Side-chain swaps in an antibody Fv modelled against a HEAT repeat protein

The binder covered a largely helical surface of the PBS lyase HEAT domain protein repeat-containing protein from Virgisporangium ochraceum, where exposed aromatic and aliphatic side chains lay among prolines and aspartates. All structures and changes in binding were computational predictions, and none was checked by experiment.

Target sequence, possibly a single domain: MQQAIATTLGHLADPRAVGLLGRWRTHPQVQVRWSVCLALTPLAADDADALRHLVELTRDPHPPVRDWAYFGLYQTGQDTAQVRHALIAPDR

Starting Fv: VH: QVQLQETGGGLVQPGGSMKISCVTSGFGSGYITVSWVRQSPGKGLEWVAEIKIKQYSYTTYYAPSVKGRFTVSRDDSQNMVYLQMNNLRAEDTGIYYCAQTGRSTGILLYWGQGTTVTVSS VL: DIVLTQTPLTLPVSPGQRATISCRASQSLFSDFLNSLNWYQQKPGQPPKLLVHAGSVLFSGVPARFSGSGSGTDFTLTIHPVEPEDFATYYCQQSLEYPLTFGGGTKLEIK

A model of the two together, with the target as the first chain:
């Protein structure tokens, strides 16, 4: 359910979803967290909180979730110190 | 987003050597894992090699069909990834793509346009 | 090495219809809550483009008429309804272990 909702919110690219997606970035289910990365990606170019949530997800304990967070950062094209730091930091 | 462009393809004789290059550009280009994938007419796609980023100690991986003959390397200061191909065979003929691969997953996210390598007498 | 077998090799369909493409793996691709199976579309003269990853997750910007399903060894890519721009070759690819491997491709053709 929550994975499907996150996927749908990402397809709609509705900025009102950023709060919900941010709360789910620490969801206990891996598949929800990786769907959150995908949903945040189209939002992060224009929403600073969405970008911050993606940056935080690069530190997720699960390697594929980190990968999708990195993919989101590459796609947004946001060249900030926060994003550059996330890209060069050692993996957990 | 990252952009990838292959260069250096052409005609080479069997047993010869060739080095092809992948120029990466755009945001994040110095921090991507890169794979080489080749495609021959009628045979489809074959993953050839991969090189990880500095954070993964530049670890490399090879398909069995090329191991011992091909070497993938990178120069991050120039945003270049290289594929050195030695002892080339007719079956190495194809279009060679470089592609952004996930750091820990094998997803091939963005691909270059490809460069053609032809091994023929 | 993990072998991926795609069927059919060619699939004639008319626009508006459903296309179903199968990929069978020689061993399970499910590990650590993930199906390590990806789908790519390739049009003539172009590189492949990612459509689906993790068996069923659409990549950003991919139209909702594409869907991936299946788990373990049996995976399906479905296109419904088929649009004129969807006529292309489709490849599955496993990312569970090295060497990374692809299916042989399925060419979607106009009927």
């Amino acid at each position: 359910m929550q994975q499907a909702i996150a996927t749908t919110l990402g397809h709609l690219a509705d900025p009102r979803a950023v709060g919900l997606l941010g709360r789910w970035r620490t969801h206990p289910q891996v598949q929800v967290r990786w769907s959150v990365c995908l949903a945040l990606t189209p939002l992060a170019a224009d929403d600073a909180d969405a970008l911050r949530h993606l940056v935080e997800l690069t530190r997720d304990p699960h390697p594929p979730v980190r990968d999708w967070a990195y993919f989101g950062l590459y796609q947004t094209g946001q060249d900030t110190a926060q994003v550059r730091h996330a890209l060069i930091a050692p993996d957990r | 987003q990252v952009q990838l462009q292959e260069t250096g393809g052409g005609l080479v004789q069997p047993g010869g050597s060739m080095k092809i290059s992948c120029v990466t550009s755009g945001f994040g280009s110095g921090y991507i894992t890169v794979s080489w994938v080749r495609q021959s007419p009628g045979k489809g796609l074959e993953w050839v090699a991969e090189i990880k980023i500095k954070q993964y100690s530049y670890t490399t991986y090879y398909a069995p069909s090329v191991k011992g003959r091909f070497t993938v390397s990178r120069d991050d200061s120039q945003n270049m990834v290289y594929l050195q191909m030695n002892n080339l065979r007719a079956e190495d003929t194809g279009i060679y793509y470089c592609a952004q691969t996930g750091r820990s997953t094998g997803i091939l996210l963005y691909w270059g346009q490809g460069t053609t390598v032809t091994v023929s007498s | 090495d993990i072998v991926l077998t795609q069927t059919p090799l060619t699939l004639p369909v008319s626009p508006g219809q459903r296309a179903t493409i199968s990929c069978r793996a020689s061993q399970s691709l499910f590990s650590d809550f993930l199906n390590s199976l990806n789908w790519y579309q390739q049009k003539p003269g172009q590189p492949p483009k990612l459509l689906v990853h993790a068996g069923s997750v659409l990549f950003s910007g991919v139209p909702a008429r594409f869907s991936g399903s299946g788990s373990g060894t049996d995976f399906t890519l479905t296109i419904h309804p088929v649009e004129p721009e969807d006529f292309a070759t489709y490849y599955c690819q496993q990312s569970l272990e090295y060497p990374l491997t692809f299916g042989g491709g399925t060419k979607l053709e106009i009927k």

Binder residues are marked HC (heavy chain) or LC (light chain), and unmarked residues belong to the target. Numbering is sequential along each chain. Each mutant was built on and compared with the best design so far, called the working design.

(1) The swaps were HC G28S, Y31M, R103F and S104H. In CDR-H1, HC G28 had grazed Y74 and L87, and HC Y31 had rested on L87 and I88. In CDR-H3, HC R103 had hydrogen-bonded to Y70 and the L87 backbone, and HC S104 to D67 and the P63 backbone. The mutant underperformed in silico. HC F103 and H104 kept their backbone bonds to D67 but traded side-chain hydrogen bonds for packing, probably a poor exchange.

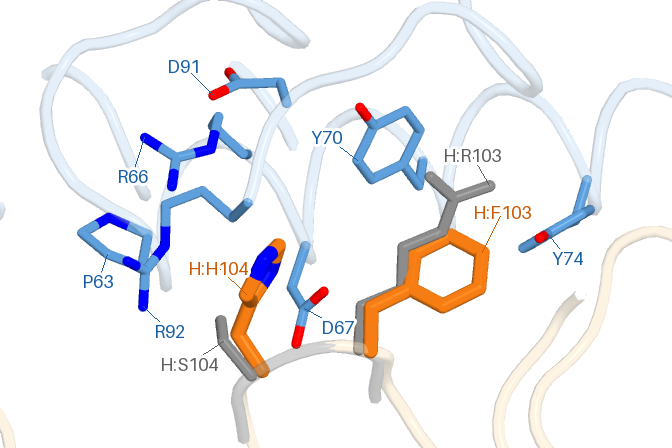
HC R103F and S104H near P63, D67 and Y70, with old side chains gray, new ones orange and target residues blue. Throughout, dashed lines are the polar contacts of just the one model drawn; a bond that most other predictions lack is treated as absent in the text.

(2) HC G102D, T105V and I107Q were combined with LC L58E. HC T105 had hydrogen-bonded to D67, HC G102 and I107 had brushed D67 and W68, respectively, and LC L58 had no lasting contact. The calculation strongly disfavored this mutant and could not place it reliably. Removing a hydroxyl and adding negative charge beside D67 may both have hurt.

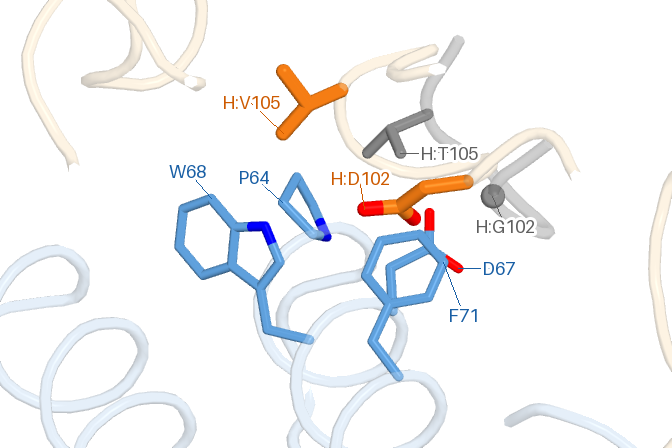
HC G102D and T105V overlaid on the earlier pose, near P64, D67 and W68.

(3) HC Y31F, Q55L and R103P replaced residues that had all touched L87, the latter two through hydrogen bonds to its backbone. The result was far inferior by the score, with no dependable binding mode. Leucine and proline side chains cannot donate such bonds, and proline might also have distorted CDR-H3.

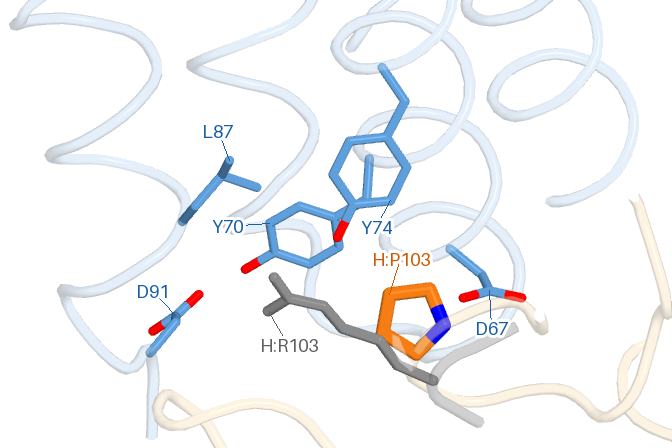
HC R103P with D67, Y70 and L87.

(4) This mutant carried HC Q55I, G102N and R103Y with LC L58T. HC Q55 and R103 had bonded to the L87 backbone, HC G102 had bordered D67, and LC L58 had lacked a steady partner. The swaps were predicted to destabilize the complex greatly. The geometry was uncertain, although lost hydrogen bonds were again a plausible cause.

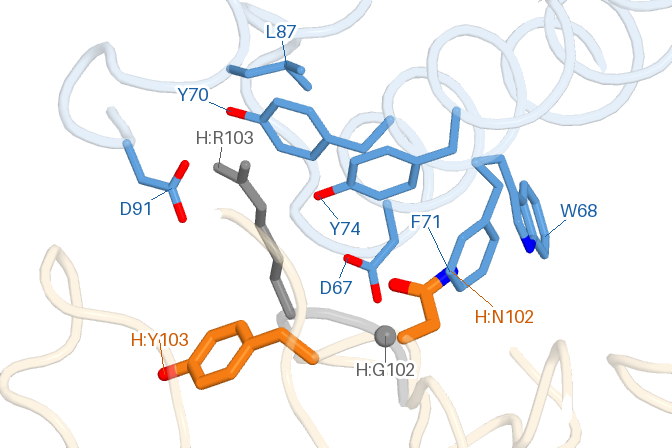
HC R103Y and G102N superimposed on the earlier pose, beside D67, Y70 and L87.

(5) HC Y31T, Y56N and R103H shortened side chains that had reached I88, D91 and Y70, respectively. The modelled interaction got much weaker. No trustworthy pose emerged, perhaps because the smaller residues fell short of those partners.

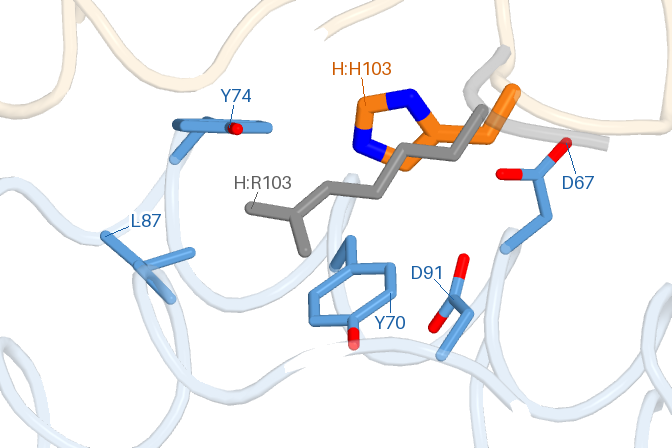
HC R103H with Y70, L87 and D91.

(6) HC Y31D and T105E put acids where tyrosine had lain against L87 and I88 and threonine had bonded to D67. The mutant was inferior by the score, and its placement was unresolved. Carboxylates probably suited neither the nonpolar patch nor the aspartate.

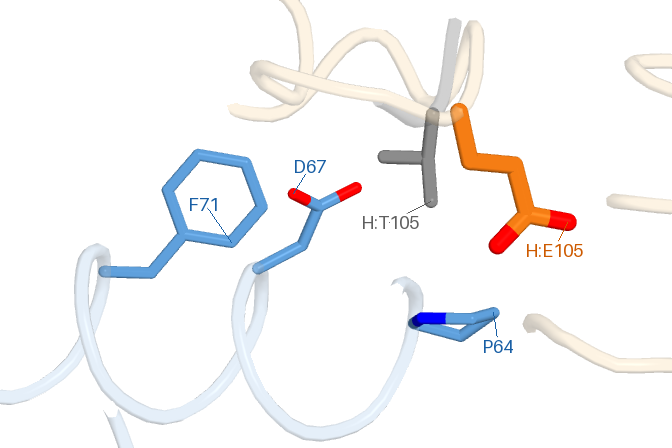
HC T105E with P64, D67 and F71.

(7) HC F27W was tested with HC Y31K, Y56H and R103Q. HC F27 had nestled against G77, Q78, D79, V83 and L87, while the others had contacted I88, D91 and Y70, respectively. In silico, the mutant underperformed badly. Without a reliable structure, the effect of the bulkier ring could not be told from that of the other swaps.

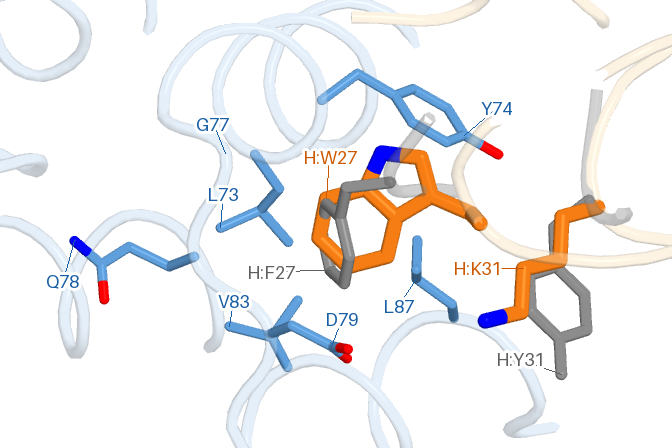
HC F27W and Y31K near Y74, D79, V83 and L87.

(8) HC Y56R, S104Y and I107M altered hydrogen-bond partners of D91 and D67 and a marginal neighbor of W68. The mutant was about level by the score and was not retained. HC R56 formed a salt bridge with D91, HC Y104 hydrogen-bonded to D91 and lay against Y70, and HC M107 met W68 and F71. These gains may have been offset by losing the serine's side-chain bonds to P63 and D67.

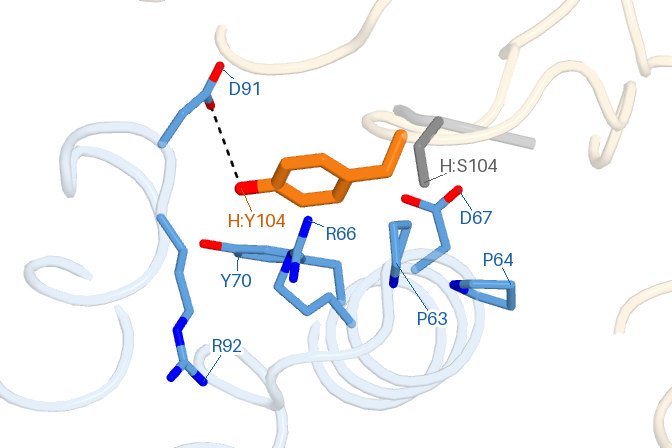
HC S104Y among P63, R66, D67, Y70 and D91.

(9) HC F27N, G102R and R103S replaced the ring on V83 and L87, the glycine by D67 and the arginine on Y70. The combination was heavily disfavored by the calculation and had no well-defined pose. An arginine at HC 102 apparently could not make up for the side chains removed.

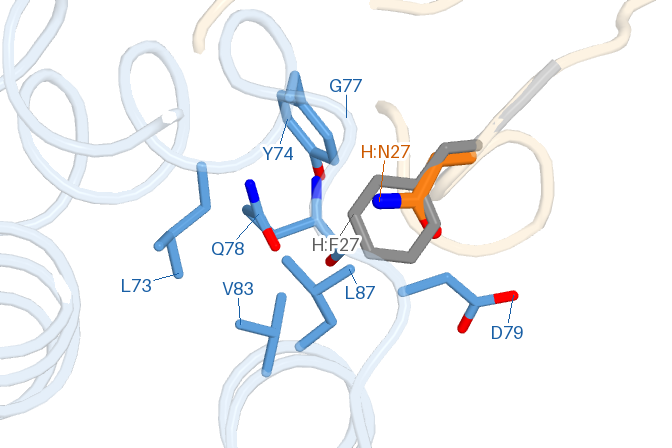
HC F27N laid onto the earlier pose, near Q78, D79, V83 and L87.

(10) HC F27N was paired with HC Y110N, replacing the ring on V83 and L87 and a tyrosine that had skimmed Q75. The modelled interaction got weaker. HC N27 bonded to the Q78 backbone but left V83 and L87, and HC N110 held no steady contact. The new hydrogen bond probably did not repay the lost hydrophobic burial.

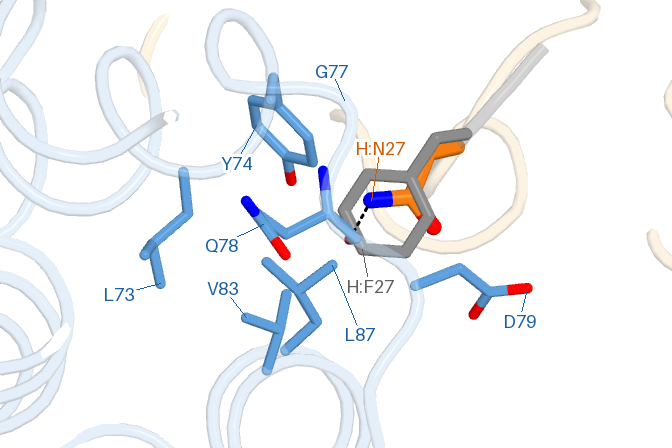
HC F27N with Q78, D79, V83 and L87.

(11) HC Y110I and LC V57T changed the tyrosine at the edge of Q75 and a CDR-L2 valine resting on W34. This mutant outperformed the starting Fv in silico and became the working design. HC I110 settled against F71 and Y74, and HC L109 gained W68, whereas LC T57 only grazed Q3 and W34. Better coverage of the aromatic surface was a likely contributor, although neither swap was tested alone.

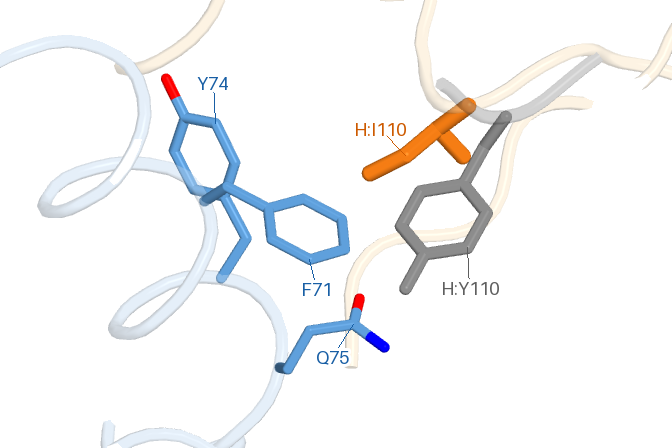
HC Y110I with F71, Y74 and Q75.

(12) HC R103L accompanied LC S60N. The arginine had lain on Y70 and bonded to the L87 backbone, and the serine had scarcely reached L38. The pair was predicted to destabilize the complex. LC N60 gained a hydrogen bond to the L38 backbone, but HC L103 kept only its main-chain bond to D67, suggesting that the arginine's contacts mattered more.

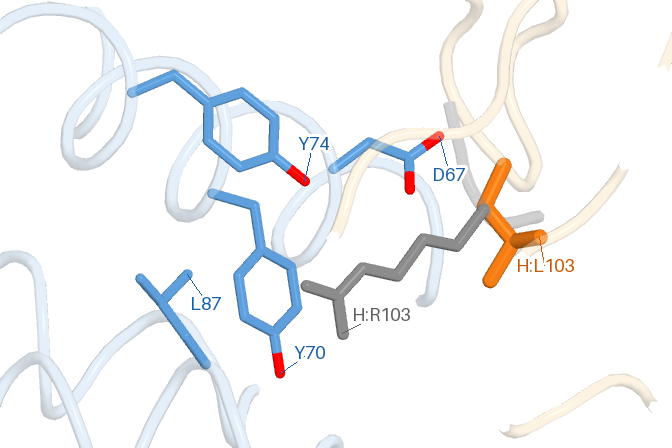
HC R103L with D67, Y70 and L87.

(13) The swaps were HC F27D, HC L109Y and LC F59I. HC F27 had touched Y74, Q78, D79, V83 and L87, and the other two had each spanned W68 and F71. By the score, the mutant was markedly inferior. HC D27 sat close to the like-charged D79, HC Y109 lost W68, and LC I59 lost F71. Repulsion and thinner packing probably outweighed a new salt bridge from HC R103 to D91.

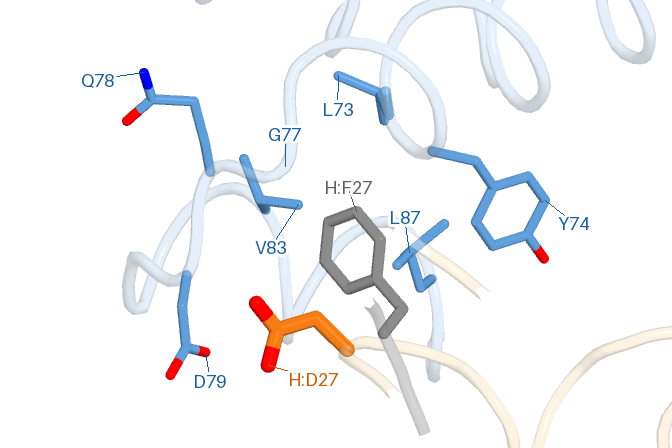
HC F27D with D79, V83 and L87.

(14) HC Y56G and I107R replaced a tyrosine bonded to D91 and an isoleucine lying on W68. The calculation disfavored the mutant. HC R107 kept the W68 contact and formed a salt bridge with D67, but HC G56 hardly reached D91, and HC S104 lost its bond to P63. Those losses, or the cost of burying charge, may have exceeded the gain.

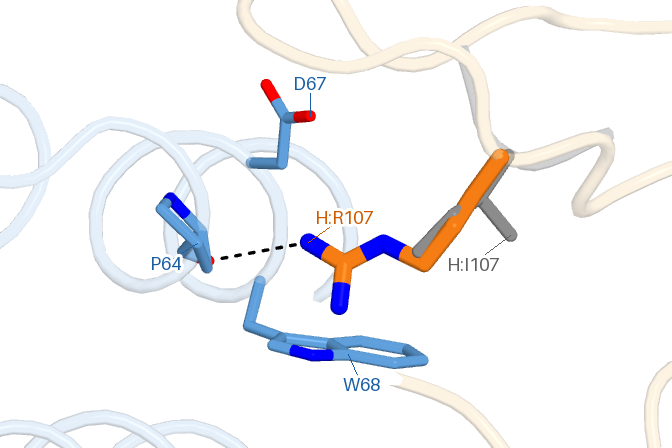
HC I107R with P64, D67 and W68.

(15) HC S104T and T105N varied the hydroxyl residues that had bonded to D67 beside P63 and P64. The mutant underperformed the working design in silico. The bonds to D67 survived, but HC T104 lost the bond to the P63 backbone and HC N105 no longer rested on P64. Shape therefore seemed to matter here as well as polarity.

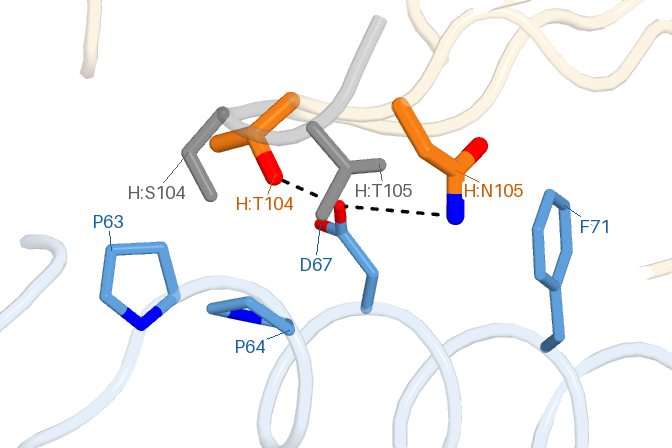
HC S104T and T105N with P63, P64 and D67.

(16) HC G28F, T33V and G102T altered little-used positions, of which only HC G102 had even brushed D67 in the working design. The swaps were predicted to stabilize the complex, and all were carried forward. HC F28 lay against L73, Y74, G77, V83 and L87, HC T102 met D67, and HC V33 made no persistent contact. Burial of the new ring was the likeliest explanation, although it was not isolated.

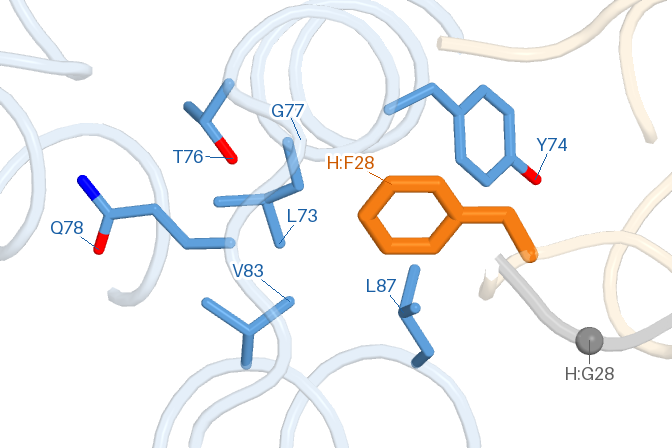
HC G28F with L73, Y74, G77, V83 and L87.

(17) HC F27E and L109E were combined with LC S60A. HC F27 had contacted Q78, D79, R84 and L87, HC L109 had covered W68 and F71, and LC S60 had no regular partner. The modelled interaction got far weaker. The Fv shifted, HC E27 lay by D79 without reaching L87, and HC E109 lost W68. Acids again appeared ill suited beside an aspartate or on aromatic rings.

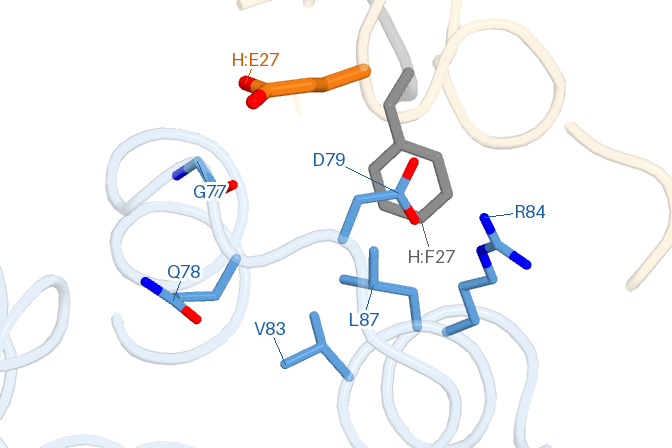
HC F27E with G77, D79, R84 and L87.

(18) HC Y56D and I110Y were introduced with LC F30K and S31Y. HC Y56 had hydrogen-bonded to D91, while the others, by now including HC I110, had no steady contacts. The mutant was superior by the score and became the working design. LC Y31 rested on H62 and P64, the restored HC Y110 met F71 and bonded to Q75, HC D56 bonded to the D91 backbone, and LC K30 remained unengaged. The added aromatic contacts may have supplied the gain, and the preferred residue at HC 110 possibly depended on its surroundings.

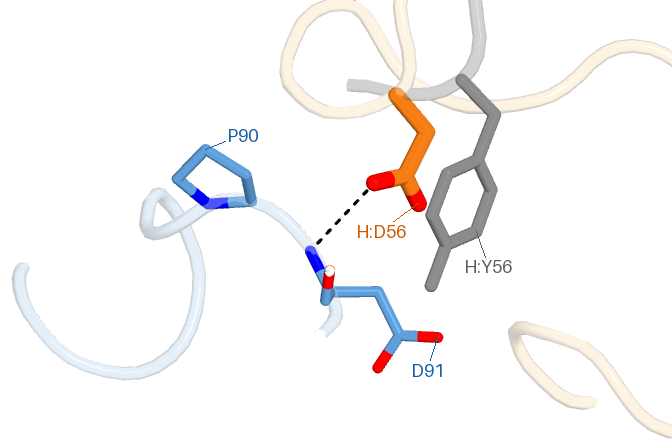
HC Y56D with P90 and D91.

Mutant 18 was the best design overall and far outperformed the starting Fv in silico. It retained HC G28F, T33V, Y56D and G102T, together with LC F30K, S31Y and V57T.

Final Fv: VH: QVQLQETGGGLVQPGGSMKISCVTSGFFSGYIVVSWVRQSPGKGLEWVAEIKIKQDSYTTYYAPSVKGRFTVSRDDSQNMVYLQMNNLRAEDTGIYYCAQTTRSTGILLYWGQGTTVTVSS VL: DIVLTQTPLTLPVSPGQRATISCRASQSLKYDFLNSLNWYQQKPGQPPKLLVHAGSTLFSGVPARFSGSGSGTDFTLTIHPVEPEDFATYYCQQSLEYPLTFGGGTKLEIK

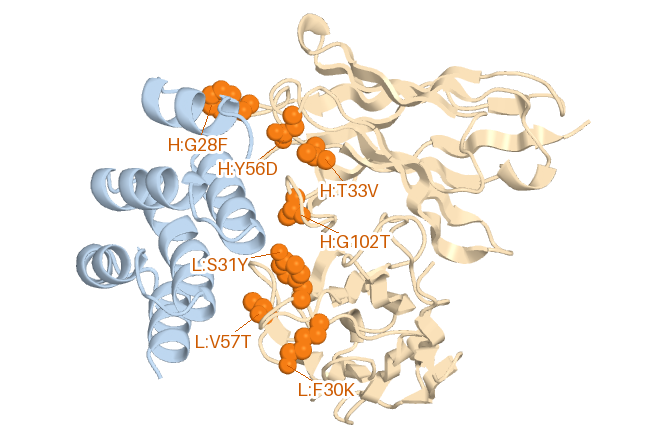
The final complex, with the target pale blue, the binder pale orange and side chains that differ from the start as orange spheres.

Overall, the predictions favored a closely fitted polar center flanked by hydrophobic packing, although every swap was judged in combination with others. At the center, they favored small hydroxyl residues around D67, with HC S104 and T105 supplying hydrogen bonds and HC T102 lying alongside. They also favored arginine at HC 103, which in the final model reached Y70 and the backbones of L87 and A89. Every mutant lacking it was disfavored.

On the flanks, the predictions favored phenylalanines at HC 27 and 28, the latter ultimately covering Y74, V83 and L87, with HC Y31 on I88. HC I107, HC L109 and LC F59 gave W68 and F71 nonpolar partners, LC F33, L34 and H53 covered W34, and LC Y31 extended the interface over H62 and P64. HC 110 accommodated isoleucine or tyrosine, and HC 56 accommodated varied side chains that still reached D91. The calculation disfavored mutants with acids at HC 27, 31, 102, 105 or 109, and those that gained a hydrogen bond or salt bridge at the expense of established packing.